How does a small helical protein hold on to a surface that is part grease and part charge? At this site on the DUF309 domain-containing protein from Heyndrickxia, hydrophobic side chains lie among arginines, lysines and histidines, so covering a nonpolar patch also means living with its polar neighbours. All structures and outcomes here come from a structure prediction model, and real binding may differ.

The target sequence is: MVTKAFIQYLVHFHGDRDYFECHEILEDHWKQQDARNRDSIWIAFIQLAVSLYHYRRKNLIGGIRMMEKALQRFIHKKDQLLLLKIDVDDLISKINIVLDKMKTNQDYEPIQIKIDDQQLLDICKEECKKLGVTWGGKEDLSNDPIIHRHILRDRSTVENERFLSSVIKKMERDEGKFINN

The starting binder, a 66-residue minibinder, is: STEEVRQMMEYIKDNIKMNLVDPEELDELMEELDEMMGDDRELYREELEEVERLARAFYERMRRAQ

Each candidate is compared with the reference, the best design up to that point.

The first candidate makes two changes to the binder's first helix, Asn15→Ser and Lys17→Arg, and it scores above the starting design. Serine grazes the target's Met66 just as asparagine did, while arginine gives up a faint contact with the target's Glu27. The differences lie mostly elsewhere: the binder's Gln7 gains hydrogen bonds with target Asn59 and Leu60, while other hydrogen bonds to target His54 and Arg38 disappear. These contacts offer no clear explanation for the gain. Both changes enter the reference.

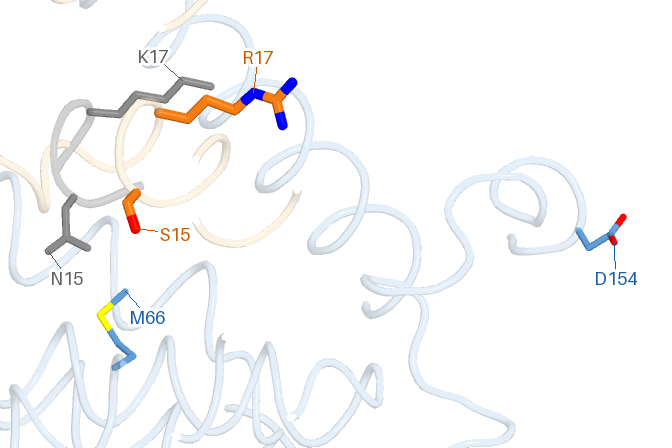
Asn15→Ser and Lys17→Arg with target Met66 and Asp154; old side chains are gray, new ones orange and target residues blue. In every panel, a dashed line is a polar contact in that particular model; the text counts only contacts that most of the models share.

With Glu4→Met in the first helix and Glu32→Ala in the second, predicted affinity is lower. Methionine rests against the target's Ile61, as glutamate already did. Alanine cannot keep the salt bridge to the target's Arg65, and the binder's Met8 also loses touch with that arginine. Either change could be responsible.

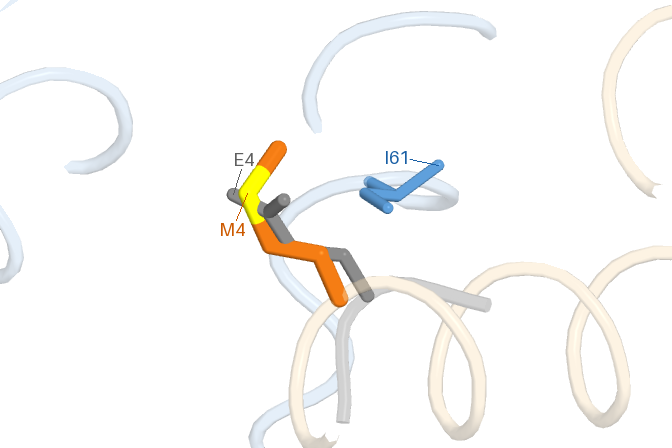
Glu4→Met beside target Ile61.

Pairing Met18→Asp in the first helix with Met36→Trp in the second is expected to reduce affinity. Met18 lies against the target's Phe20, His23 and Val50, whereas aspartate keeps only His23, with a backbone hydrogen bond. A short, charged side chain is probably a poor cover for this largely nonpolar patch. Tryptophan makes fuller contact with target Ile61, but the pair is still a net loss.

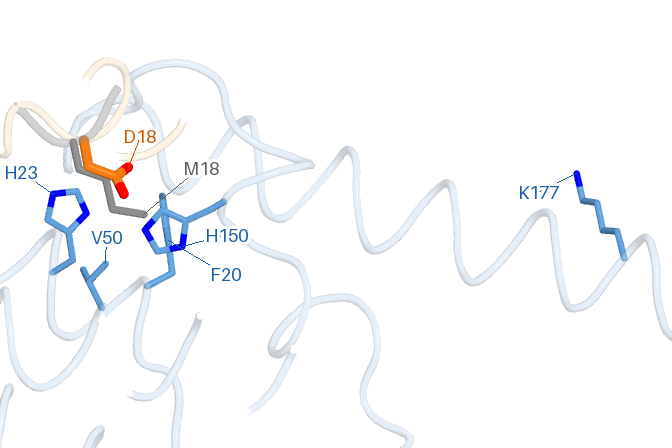
Met18→Asp with target Phe20, His23, Val50, His150 and Lys177.

Next come Asp22→Glu, in the loop after the first helix, and Leu43→Arg, in the third helix. This candidate is predicted to bind more tightly. Aspartate had no lasting partner, but glutamate, one methylene longer, lies along the target's Arg38 and forms a salt bridge with it. Position 43 stays clear of the target with either residue. The extra reach is the likelier explanation, though the changes are not tested separately. Both are carried forward in the new reference.

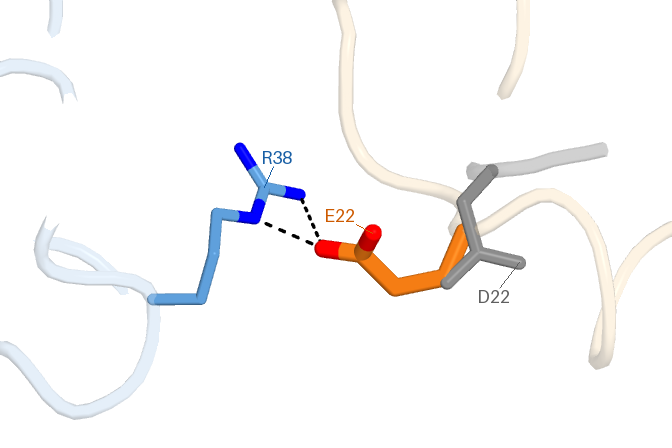
Asp22→Glu beside target Arg38.

A candidate carrying Leu20→Val and Glu32→Ser scores far below the reference. From the binder's loop, Leu20 reaches the target's Ile46, Val50 and Met66. Valine retains Met66 and a backbone hydrogen bond to target Lys69 but loses the other two, suggesting that it is too short for this hydrophobic cluster. Serine also drops the Arg65 salt bridge, and new contacts from binder Val21, Glu25 and Leu29 do not compensate.

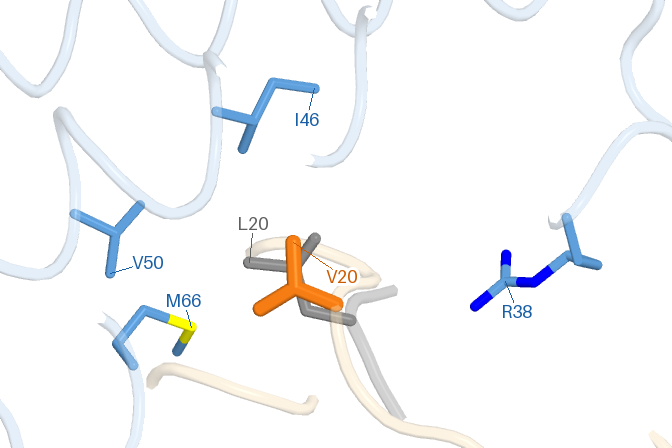
Leu20→Val with target Arg38, Ile46, Val50 and Met66.

Glu4→Leu together with Met36→Ile is predicted to diminish binding. Leucine keeps the contact with target Ile61 and adds Asn160 and Phe163, and isoleucine also meets Phe163. The added contacts do not account for the result, but they show that touching more of the target need not improve a design.

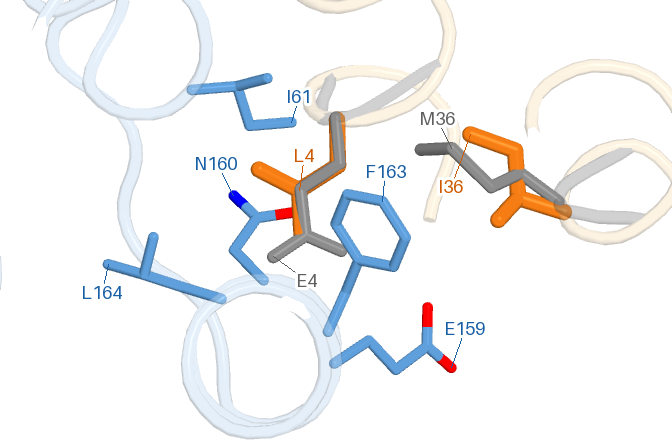
Glu4→Leu and Met36→Ile, with the old binder overlaid on the new pose, near target Ile61, Asn160 and Phe163.

When Met18→Trp is combined with Glu32→Trp, predicted affinity is about the same. At position 18, tryptophan covers the target residues that methionine now does, Phe20, His23, Val50 and Tyr53, and adds His150, though the backbone hydrogen bond to His23 goes. At position 32, the Arg65 salt bridge gives way to a glancing contact with Ile61. The patch seems to accept a large aromatic, although a gain at one position could mask a loss at the other. The reference stays.

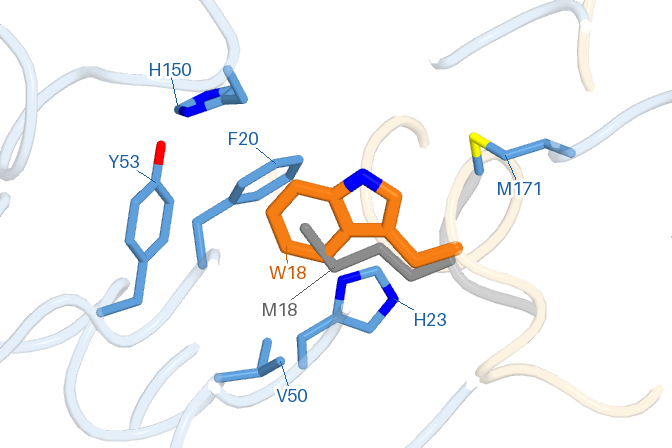
Met18→Trp, with the old binder overlaid on the new pose, among target Phe20, His23, Val50, Tyr53 and His150.

Glu31→Ala in the second helix and Arg56→Ala in the third leave the candidate scoring level with the reference. Neither position engages the target before or after, and alanine suits a helix, so the neutral result makes chemical sense. Neither change is kept.

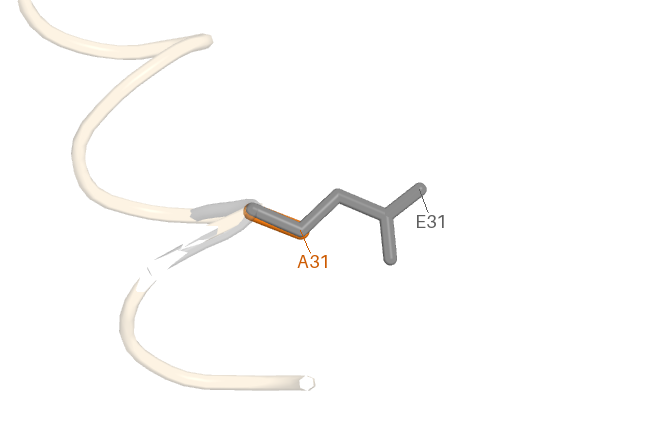
Glu31→Ala, with no target residue near enough to draw.

The combination of Met18→Gln and Glu32→Asp is predicted to bind much more weakly. Glutamine is close to methionine in size but ends in a polar amide. It holds on to target His23 and Val50 while losing the rings of Phe20 and Tyr53 and the backbone hydrogen bond. Aspartate preserves the Arg65 salt bridge, so suspicion falls mainly on position 18, where both polar replacements have now covered less of the patch.

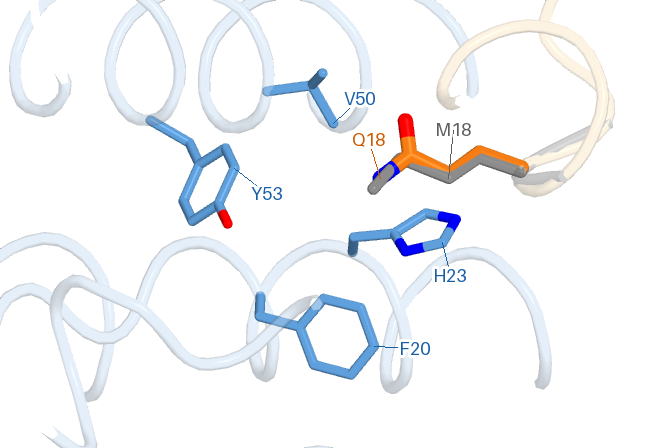
Met18→Gln with target Phe20, His23, Val50 and Tyr53.

For Glu32→Leu with Arg61→His, in the binder's third helix, the model predicts essentially unchanged affinity. Leucine only brushes the target's Arg65, and the binder's position 61 remains away from the interface. The binder settles differently, and its Glu22 no longer lies along Arg38. Here again the Arg65 salt bridge goes without a net cost, which suggests that the earlier losses involving Glu32 owe much to the accompanying changes. The reference is retained.

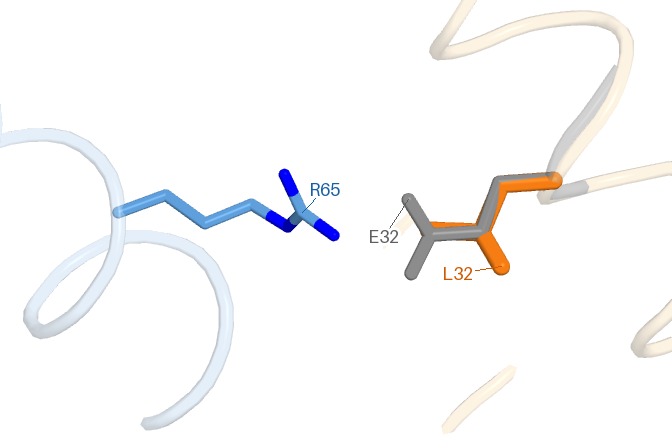
Glu32→Leu beside target Arg65, with the old binder overlaid on the new pose.

Introducing Tyr11→Asn and Met36→Gln is expected to reduce affinity sharply. Tyr11, in the first helix, spreads across the target's His54, Gly62, Arg65 and Met66. Because glycine has no side chain, it plausibly leaves room for a flat ring to lie close to the target helix. Asparagine touches only Gly62, and the binder moves. Glutamine sacrifices just a marginal contact with Ile61, making the missing ring the more likely cause.

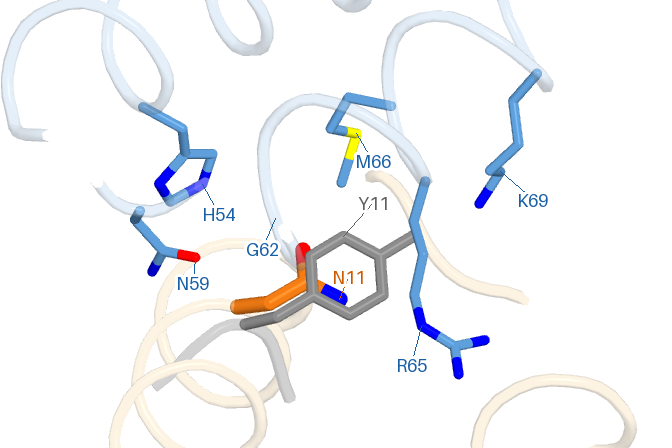
Tyr11→Asn with target His54, Asn59, Gly62, Arg65, Met66 and Lys69.

Predicted affinity is much lower with Gln7→Leu in the first helix and Val21→Tyr in the loop. The Gln7 side chain hydrogen-bonds to the target backbone at Lys58, Leu60 and Ile61. Leucine stays against Asn59 and Ile61 but has no polar group to make those bonds. Tyrosine merely skims target Met66, while the binder's Leu20 loses Ile46 and both Leu20 and Glu25 let go of Lys69. The damage may come from both places.

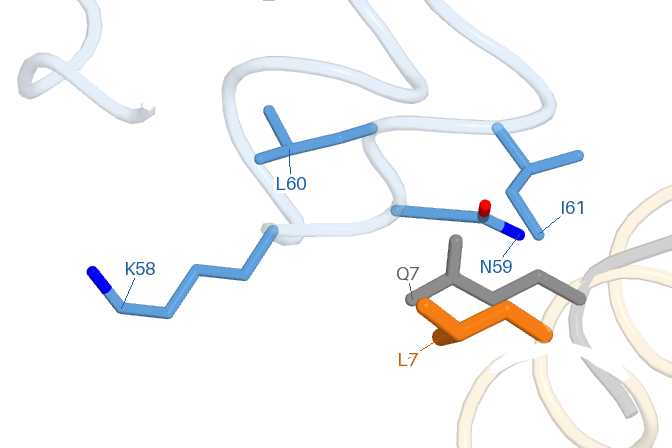
Gln7→Leu with target Lys58, Asn59, Leu60 and Ile61.

Two changes in the first helix, Glu10→Phe and Ser15→Ile, put the next candidate far below the reference. Glu10 forms a salt bridge with the target's Arg57 and a hydrogen bond with Asn59. Phenylalanine trades both for contact with His54. Isoleucine, like serine, hardly meets Met66, and binder Gln7, Met18 and Leu20 each lose a contact. The lost carboxylate is a plausible cause, though the bulkier residue at 15 may contribute.

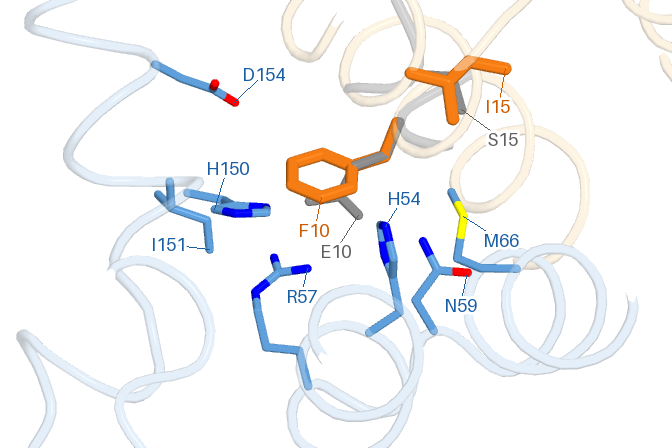
Glu10→Phe and Ser15→Ile, with the old binder overlaid on the new pose, near target His54, Arg57, Asn59 and Met66.

With Asp14→Tyr in the first helix and Ala57→Tyr in the third, the binder is predicted to bind more weakly. Asp14 touches only the target's His54, while tyrosine extends to Phe20, Val50, Tyr53 and His150 as well. The binder's new Tyr57 reaches target Glu159. However, the binder repositions, Met18 loses Val50, and Glu22 no longer rests along Arg38. Tyr14 may be competing for a patch that Met18 already serves.

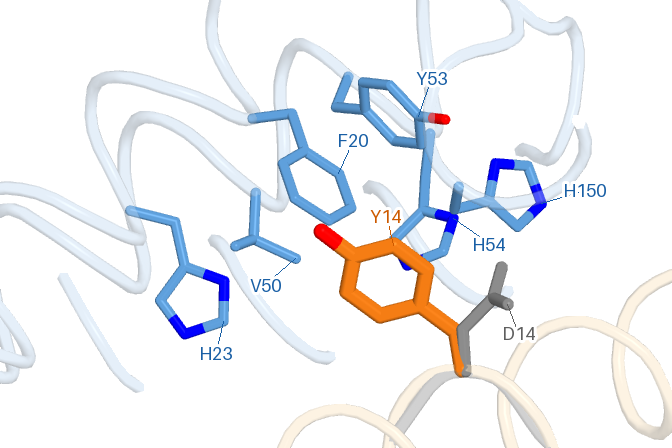
Asp14→Tyr, with the old binder overlaid on the new pose, among target Phe20, Val50, Tyr53 and His54.

Glu10→His alongside Tyr11→Gln is predicted to diminish binding greatly. Histidine loses the salt bridge to target Arg57 and makes only slight contact with Asn59. Glutamine reaches Gly62 and Arg65 but misses His54 and Met66, and the binder's Leu20 comes away from Met66 and Lys69. The effects cannot be separated, but they fit a need for an acid at 10 and a broad ring at 11.

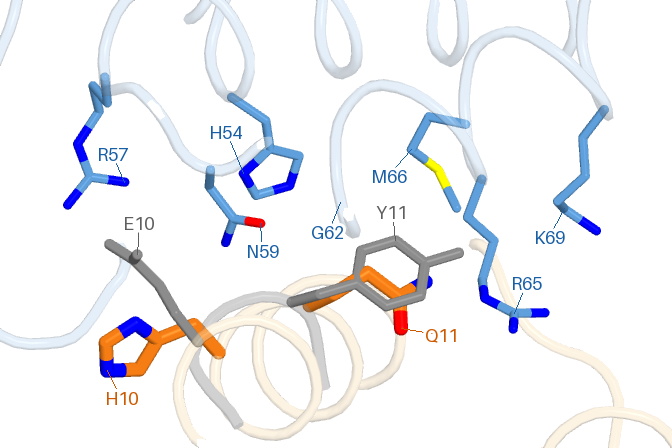
Glu10→His and Tyr11→Gln with target His54, Arg57, Asn59, Gly62, Arg65 and Met66.

A candidate with Glu10→Asn and Glu22→Asn has a far lower predicted affinity. Both asparagines are shorter than glutamate and uncharged, and the salt bridges to target Arg57 and Arg38 vanish. So do the hydrogen bonds from position 10 to Asn59 and from the Leu20 backbone to Lys69. Polarity alone appears insufficient, although the cost cannot be divided between the two positions.

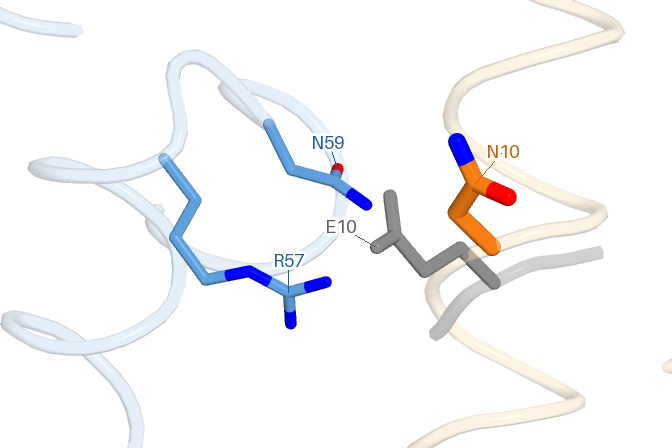
Glu10→Asn with target Arg57 and Asn59.

The best design overall is therefore the fourth candidate, carrying Asn15→Ser, Lys17→Arg, Asp22→Glu and Leu43→Arg. It scores above the start, and its interface is predicted with confidence.

Its sequence is: STEEVRQMMEYIKDSIRMNLVEPEELDELMEELDEMMGDDRERYREELEEVERLARAFYERMRRAQ

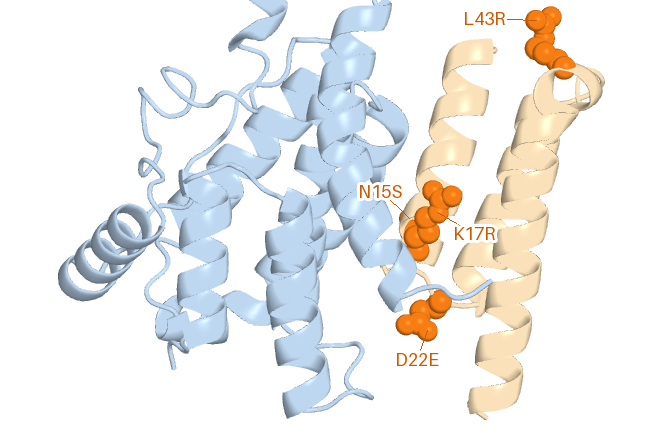
The final complex, with the target pale blue, the binder pale orange and side chains that differ from the start as orange spheres.

For this target, the predictions favor a nonpolar centre on the binder's first helix and the loop after it. That means an aromatic at 11 over the target's Gly62 and Met66, methionine or possibly tryptophan at 18 against Phe20, Val50 and Tyr53, and leucine at 20 reaching Ile46. Around this centre they favor well-placed polar groups: glutamine at 7 for the target backbone from Lys58 to Ile61, and glutamates at 10 and 22 for Arg57 and Arg38. The binder's Glu25 also pairs with Lys69 but is never varied, while the bridge from Glu32 to Arg65 looks replaceable.

Because the changes come in pairs, each of these preferences is an inference. The predictions argue against polar replacements at 11 and 18, a shorter side chain at 20, and removing the amide at 7 or the acid at 10. They also give no support to adding hydrophobic bulk at 4, 14 or 36 just to touch more of the target.